Engineer: The target is the phage XkdN-like protein from Bacillota: METPTITLKGKTYTAPPPKVKLWREVTKFKDKFGDKEQGDEEALSEMERLIAAAFNHPEITAEAIEEELDLDEFVPLFYQIASWVAEAVSRKMTELPK

The starting binder is an antibody Fv: VH: QVQLVQSGAEVKKPGASVKVSCKGSGYGIFFFALHWVRQAPGQRLEWIGEINQFIRRTYYNQKFKGRVTLTVDISASTAYMELSSLRSEDTAVYYCARDLKKGLPSSALEVWGQGTLVTVSS VL: DVVMTQSPLSLPVTPGEPASISCRSSQSLLDSDGNTYLNWYLQKPGQSPQLLIYGASNRLSGVPDRFSGSGSGTDFTLKISRVEAEDVGVYYCMQSLQYPYTFGQGTKVEIK

This is the structural model for those sequences.
Amino acid sequence: METPTITLKGKTYTAPPPKVKLWREVTKFKDKFGDKEQGDEEALSEMERLIAAAFNHPEITAEAIEEELDLDEFVPLFYQIASWVAEAVSRKMTELPK
Amino acid sequence: QVQLVQSGAEVKKPGASVKVSCKGSGYGIFFFALHWVRQAPGQRLEWIGEINQFIRRTYYNQKFKGRVTLTVDISASTAYMELSSLRSEDTAVYYCARDLKKGLPSSALEVWGQGTLVTVSS
Amino acid sequence: DVVMTQSPLSLPVTPGEPASISCRSSQSLLDSDGNTYLNWYLQKPGQSPQLLIYGASNRLSGVPDRFSGSGSGTDFTLKISRVEAEDVGVYYCMQSLQYPYTFGQGTKVEIK
Repeated sequence: METPTITLKGKTYTAPPPKVKLWREVTKFKDKFGDKEQGDEEALSEMERLIAAAFNHPEITAEAIEEELDLDEFVPLFYQIASWVAEAVSRKMTELPK
Repeated sequence: QVQLVQSGAEVKKPGASVKVSCKGSGYGIFFFALHWVRQAPGQRLEWIGEINQFIRRTYYNQKFKGRVTLTVDISASTAYMELSSLRSEDTAVYYCARDLKKGLPSSALEVWGQGTLVTVSS
Repeated sequence: DVVMTQSPLSLPVTPGEPASISCRSSQSLLDSDGNTYLNWYLQKPGQSPQLLIYGASNRLSGVPDRFSGSGSGTDFTLKISRVEAEDVGVYYCMQSLQYPYTFGQGTKVEIK
């Protein structure tokens, strides 16, 4: 499992260790948009906000992501972040299987 | 409308491999686990495994012990099941099915593909 | 593996009459989260299975209300209050509590 990175204007940033708040944001997105087909416009705006939250850096904002990040990097990065956070939570859960 | 559309029927010889595709539409496949189930002629349904991209987990029925590989191509909205070292006993209709619930825990198989007949014969 | 046992395996019915199918699991399907991981499917002739009931008693949206599920622990029942011609097929129970998920043998319902 690789830590997410983002490159904006030639500079590469690494996501800090995920906090509980990020897990809550991922869960909120899942609950509201998780059954929608790819490309839902309201969901895209929330994906940008979630990516920005994951990096938690003043230069990495929803606006910067929308203007600077390539489309072919954007969607894979969102899914990488969502899985990265979820896997960490589920790893602890699999040590106590149902 | 949510749909799962599978690849067409296959005829294989013993020892070969088969890869069945399952394309989802009308929903985002990332947050739902996708299951594979088979049914040999006249037999009960048999669960093969599930893949959950959200938590990066794949679970296999140990009966298939290393012969099955489940994968997902998220950008193509398509899941795959590959079964290797085929035997005549593997002749069955293979179904993909979407879990009812997003994330965990798995609950029920709500949406089913149309099935793919795989025939293994010499 | 959790063994799922259905009875009867064959159920000839007269249209308009009730039908009842039993499913028993070799261990409790009630999880610590308070949910019961027992599902019912119908496979009509020549079709893919379709989900009818999940969580032992919850009817999936679009399933007629003549179908109902009940039971807890290890003993479950699917009832059809008035069988119609389109209800013919093989009914399966399935547990989704413990890997590998397992199905019952099926109950073939047909018009006599």

Where do they meet?

Analyst: Heavy-chain CDR-H1 and CDR-H2 cover a helical surface including target Trp23, Phe29, Tyr79 and Ala86, plus the target's Gly34 to Gln38 loop. The light chain reaches target Lys98. Numbering is sequential along each chain. All structures and binding effects here are computed predictions, not laboratory measurements.

Engineer: What does heavy-chain Arg57Lys + Tyr59Asn do?

Analyst: In CDR-H2, Arg57 rests against target Thr94, which Tyr59 only grazes. The design ranks about the same, so the start remains the working design. Neither replacement holds a steady contact, suggesting Thr94 contributes little.

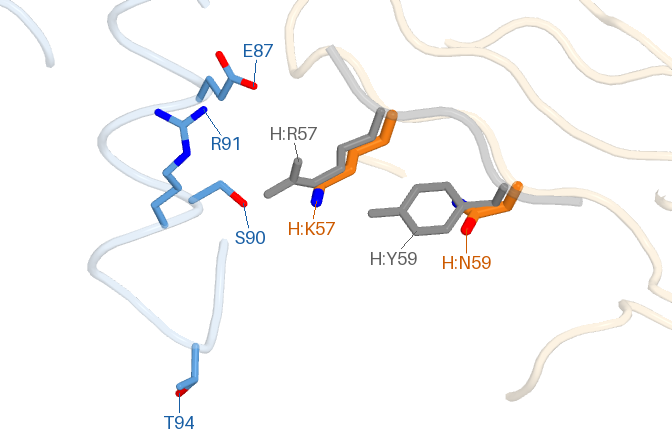
Heavy-chain Arg57Lys + Tyr59Asn near target Ser90 and Thr94, with old side chains gray, new ones orange and target residues blue. Throughout, dashed lines are the polar contacts of just the one model drawn; the text follows the consensus of the predictions, so the two can differ.

Engineer: And heavy-chain Phe30Asp?

Analyst: This CDR-H1 ring lies against target Tyr79 and Ala82. Predicted affinity is far lower, and the substitution is dropped. No reliable pose emerges, but a charge probably suits this hydrophobic patch poorly.

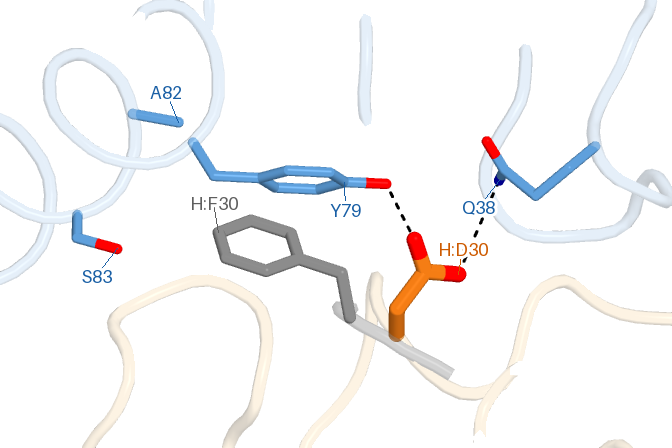
Heavy-chain Phe30Asp near target Tyr79 and Ala82.

Engineer: What about heavy-chain Ile55Phe + Lys102Ile?

Analyst: Ile55 in CDR-H2 touches target Ala86 and Ser90. Lys102 in CDR-H3 touches target Lys30, Gly34 and Asp35 and hydrogen-bonds to the backbone of target Lys30 and Asp31. The ranking holds level, and neither is kept. Phe55 retains Ala86, while Ile102 retains Lys30 and Gly34 without the hydrogen bonds. New contacts elsewhere, with target Ser90 and Lys98, may compensate.

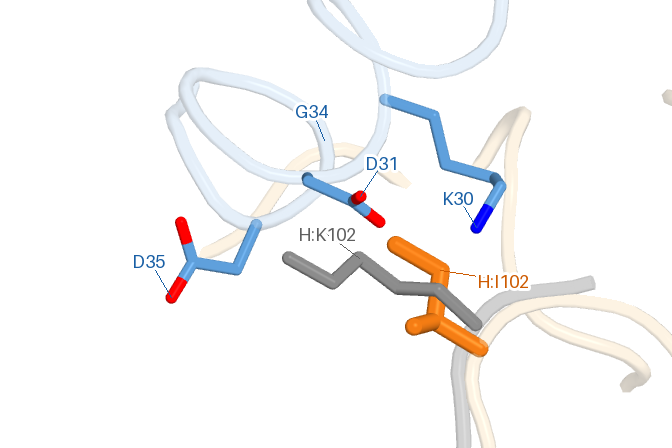
Heavy-chain Lys102Ile near target Lys30, Asp31, Gly34 and Asp35.

Engineer: How does heavy-chain Phe30Trp + light-chain Asp31Glu fare?

Analyst: Phe30 sits on target Tyr79 and Ala82, and Asp31 in CDR-L1 forms a salt bridge with target Lys98. The pair ranks far worse and is discarded. The pose is uncertain; tryptophan may be too bulky, though this trial cannot separate the two substitutions.

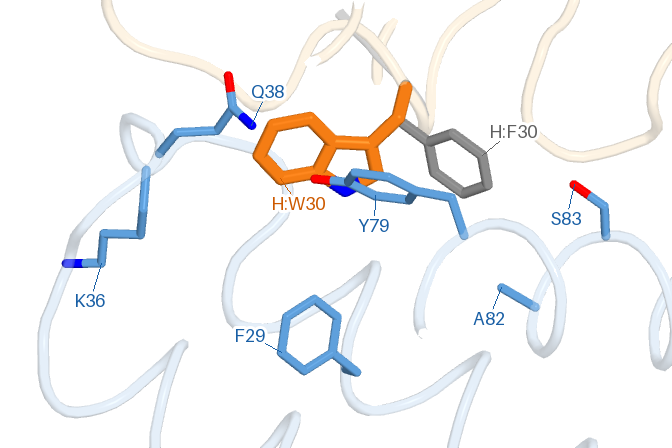
Heavy-chain Phe30Trp near target Phe29, Tyr79 and Ala82.

Engineer: And heavy-chain Phe31Trp?

Analyst: Phe31 in CDR-H1 contacts target Phe29, Lys30 and Gly34. The modelled interface improves, making this the working design. Tryptophan keeps those contacts and reaches target Phe78 and Ala82, so its larger ring plausibly fills hydrophobic space between the helices. Heavy-chain Gly28 also gains a backbone hydrogen bond with target Gly34, while heavy-chain Phe32 leaves target Asp35.

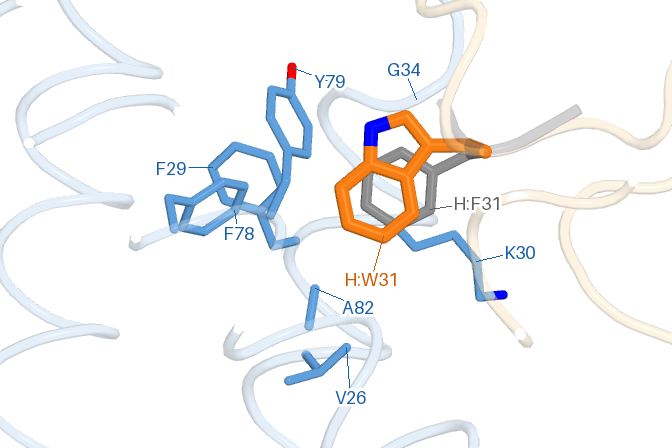
Heavy-chain Phe31Trp near target Phe29, Lys30, Phe78 and Ala82.

Engineer: What comes of light-chain Leu97Ile?

Analyst: Leu97 in CDR-L3 just brushes target Lys98. Predicted affinity is essentially unchanged, so leucine stays. Isoleucine's backbone hydrogen-bonds to Lys98, but that terminal residue may be too mobile to offer much.

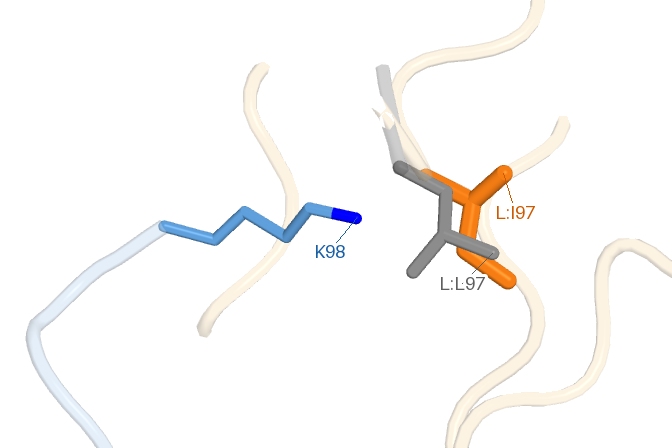
Light-chain Leu97Ile near target Lys98.

Engineer: And light-chain Tyr99Trp?

Analyst: Tyr99, also in CDR-L3, has no stable target contact at this stage. The variant ranks alike and is set aside. Tryptophan skims target Thr94 and light-chain Asp31 settles against target Lys98, apparently too peripheral to matter.

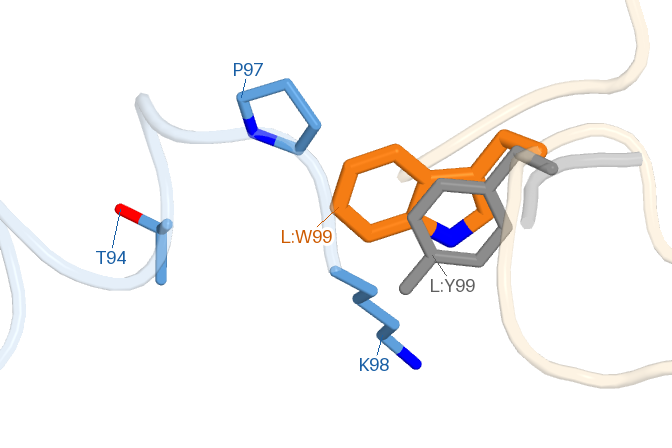
Light-chain Tyr99Trp near target Thr94, Pro97 and Lys98.

Engineer: What about heavy-chain Gly28Asn + Ile55Phe?

Analyst: Gly28 in CDR-H1 bonds backbone to backbone with target Gly34 and Lys36, and Ile55 now touches target Ser90. Predicted affinity is higher, and both join the working design. Asn28 keeps the backbone bonds and adds a hydrogen bond to target Tyr79, while Phe55 lies against target Trp23 and Ala86. Heavy-chain Trp31 also reaches target Val26, and the backbone of heavy-chain framework Ile74 bonds to target Gln38. The polar link, the aromatic packing or both could be responsible.

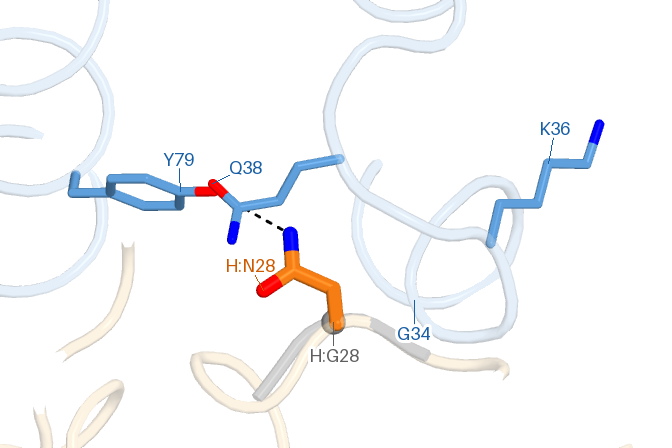
Heavy-chain Gly28Asn near target Gly34, Lys36, Gln38 and Tyr79.

Engineer: What does heavy-chain Lys102Ile do alone?

Analyst: By now Lys102 has no persistent target contact. The design ranks worse, so lysine stays. Isoleucine touches target Lys30, and heavy-chain Asn28 meets target Gln38. These gains don't explain the decline, which is absent from the earlier paired trial on a different background.

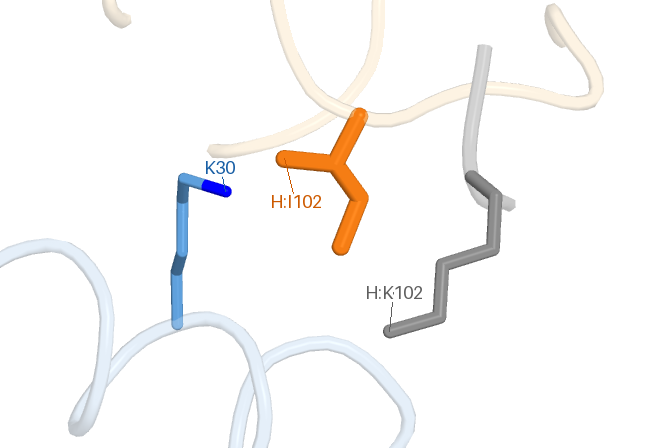
Heavy-chain Lys102Ile near target Lys30, with the old binder laid onto the new pose.

Engineer: And heavy-chain Asn28Ile + Lys101Tyr?

Analyst: Asn28 bonds to target Gly34, Lys36 and Tyr79, while Lys101 in CDR-H3 forms a salt bridge with target Asp35. The modelled interface deteriorates, and the pair is dropped. Ile28 touches target Gln38 but keeps only the Gly34 bond, Tyr101 moves to target Lys30, and heavy-chain Ile74 loses its Gln38 bond. Trading polar interactions for packing probably hurts, at either position or both.

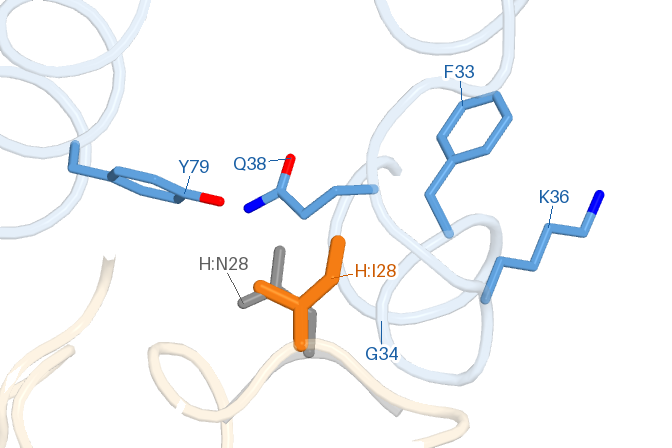
Heavy-chain Asn28Ile near target Gly34, Lys36, Gln38 and Tyr79.

Engineer: How about heavy-chain Phe54Met + Arg56Trp?

Analyst: In CDR-H2, Phe54 nestles among target Trp23, Val26, Lys30, Ala82 and Ala86, its backbone bonding to Ser83. Arg56 touches target Met1 and Ser83. Predicted affinity is lower, so neither is adopted. Methionine loses Val26, Ala82 and the bond, while tryptophan touches target Met1 and Glu87. A flexible chain may fill the hollow less well than a ring, though Arg56Trp could share the blame.

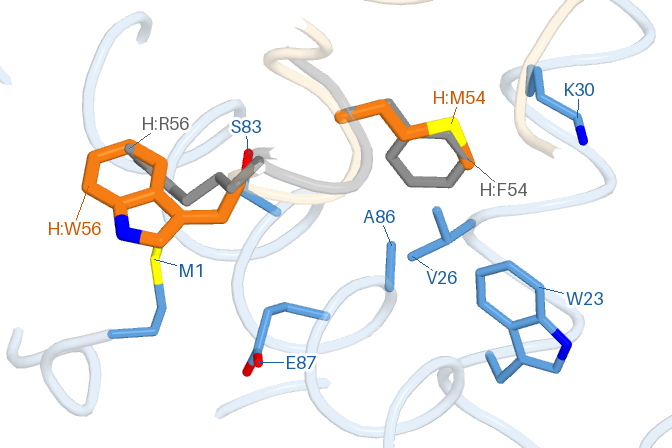
Heavy-chain Phe54Met + Arg56Trp near target Met1, Trp23, Val26 and Glu87.

Engineer: And heavy-chain Gln53Ser?

Analyst: Gln53 in CDR-H2 hydrogen-bonds through its backbone to target Ser83. The ranking hardly moves, and glutamine stays. Serine keeps that bond, which likely explains the tolerance, although heavy-chain Arg56 loses target Met1.

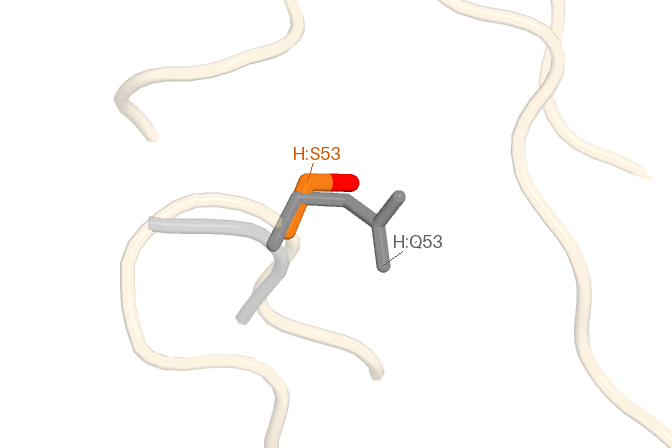
Heavy-chain Gln53Ser, with no target residue close enough to draw.

Engineer: What happens with heavy-chain Asn28Leu + light-chain Asp31Glu?

Analyst: Asn28 links target Gly34, Lys36 and Tyr79, and light-chain Asp31 now rests on target Pro97. This ranks worse and is discarded. Leu28 keeps only the Gly34 bond, Glu31 has no steady partner, and other heavy-chain contacts with the target loop disappear. The resemblance to Asn28Ile suggests hydrophobic side chains fit poorly here, but neither trial isolates that.

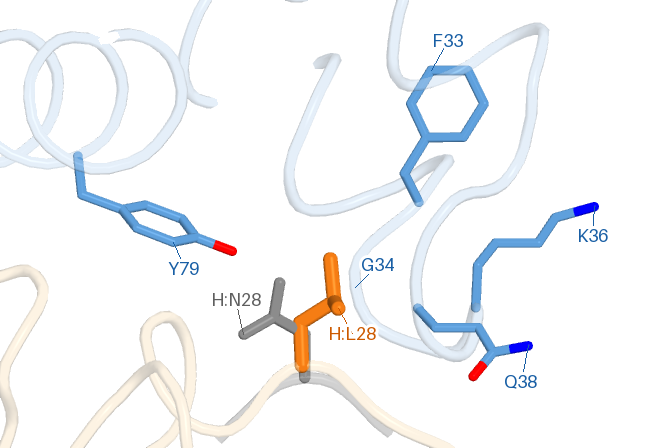
Heavy-chain Asn28Leu near target Gly34, Lys36, Gln38 and Tyr79.

Engineer: And heavy-chain Glu50Asp + Leu104Thr?

Analyst: Neither Glu50 in CDR-H2 nor Leu104 in CDR-H3 consistently touches the target. Predicted affinity is similar, and the working design stands. The replacements also stay out of contact, presumably why little changes.

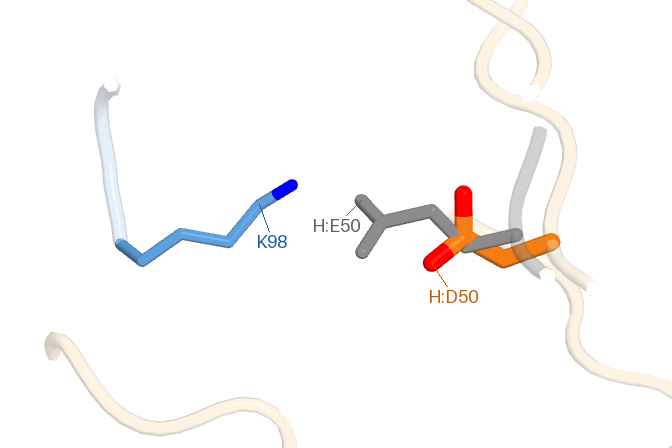
Heavy-chain Glu50Asp with target Lys98.

Engineer: What about light-chain Tyr37Asp?

Analyst: Tyr37 in CDR-L1 has no lasting target contact. The modelled interface is comparable, and tyrosine is retained. Aspartate finds no partner either, so its charge seems to go unused.

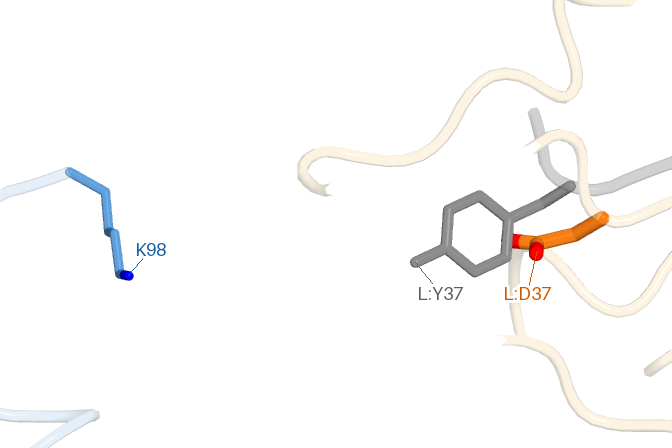
Light-chain Tyr37Asp with target Lys98.

Engineer: And heavy-chain Glu50Pro + light-chain Tyr101Asn?

Analyst: Glu50 has no steady contact, but Tyr101 in CDR-L3 lies against target Lys98 and hydrogen-bonds to it. The pair ranks about level and is not kept. Neither replacement engages the target, again suggesting that holding Lys98 adds little.

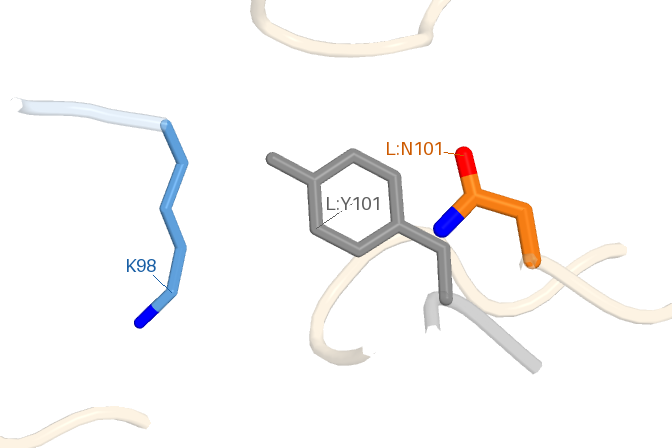
Light-chain Tyr101Asn with target Lys98.

Engineer: How does heavy-chain Gly26Asn fare?

Analyst: The backbone of Gly26 in CDR-H1 hydrogen-bonds to target Glu37. Predicted affinity holds steady, so glycine remains. Asparagine makes the same bond, and its side chain appears to add nothing.

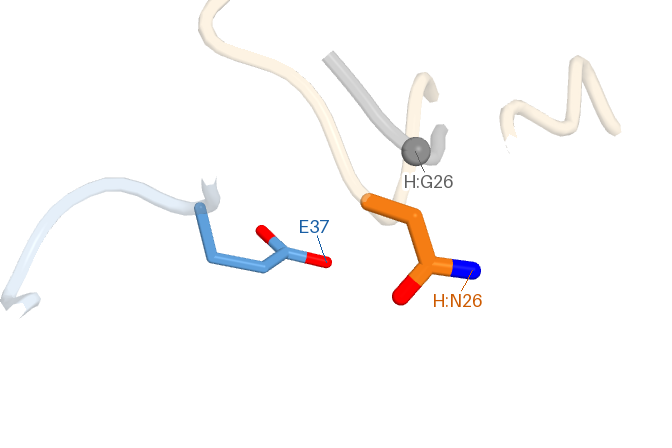
Heavy-chain Gly26Asn near target Glu37.

Engineer: And heavy-chain Tyr27Asn + light-chain Ser32Phe?

Analyst: Tyr27 in CDR-H1 leans on target Asp35, and Ser32 in CDR-L1 grazes target Pro97. The modelled interface deteriorates sharply, and both are dropped. Asn27 hydrogen-bonds to target Gln38 and Tyr79, while light-chain Phe32 has no stable contact. Heavy-chain Gly26 loses its bond to target Glu37, and heavy-chain Asn28 its bonds to target Lys36 and Tyr79. The tyrosine may hold CDR-H1 in register, though its effect is not isolated.

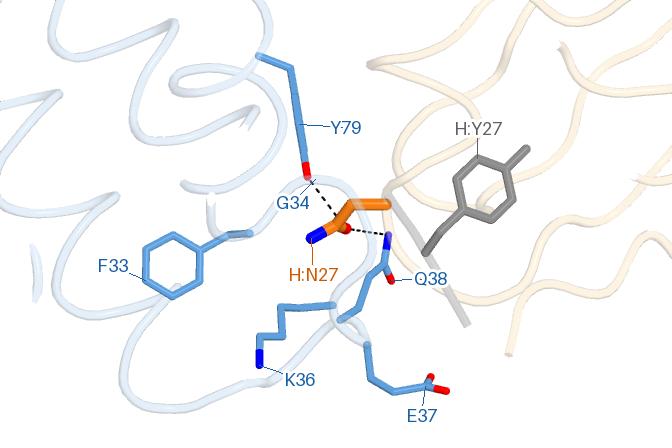
Heavy-chain Tyr27Asn near target Lys36, Glu37, Gln38 and Tyr79, with the old binder laid onto the new pose.

Engineer: Which design is best overall?

Analyst: The one carrying heavy-chain Gly28Asn + Phe31Trp + Ile55Phe, which ranks far better than the start: VH: QVQLVQSGAEVKKPGASVKVSCKGSGYNIFWFALHWVRQAPGQRLEWIGEINQFFRRTYYNQKFKGRVTLTVDISASTAYMELSSLRSEDTAVYYCARDLKKGLPSSALEVWGQGTLVTVSS VL: DVVMTQSPLSLPVTPGEPASISCRSSQSLLDSDGNTYLNWYLQKPGQSPQLLIYGASNRLSGVPDRFSGSGSGTDFTLKISRVEAEDVGVYYCMQSLQYPYTFGQGTKVEIK

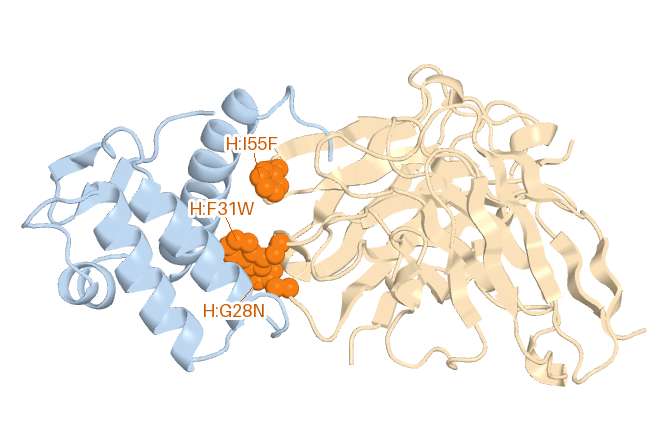
The whole complex, target pale blue and binder pale orange, with heavy-chain Gly28Asn + Phe31Trp + Ile55Phe as orange spheres.

Engineer: So what does this target want from a binder?

Analyst: The predictions favor heavy-chain aromatics across the helices: Phe30 on target Tyr79 and Ala82, Trp31 reaching target Phe78, and Phe54 and Phe55 against target Trp23 and Ala86. Trp31 is the only gain traced to a single substitution. Along the target loop, they favor backbone hydrogen bonds from heavy-chain positions 26 and 28, with Tyr27 between them, Asn28 also bonding to target Tyr79, and heavy-chain Arg98 and Lys101 pairing with target Asp35.

They disfavor aspartate at heavy-chain 30 and, in the improved design, isoleucine at heavy-chain 102. Paired trials also caution against heavy-chain Trp30, hydrophobic residues at heavy-chain 28, and replacing heavy-chain Tyr27, Phe54 or Lys101. Light-chain substitutions near the target's tail bring no predicted gain, so the favored design concentrates on filling the helical surface with rings while preserving the polar bonds to the loop.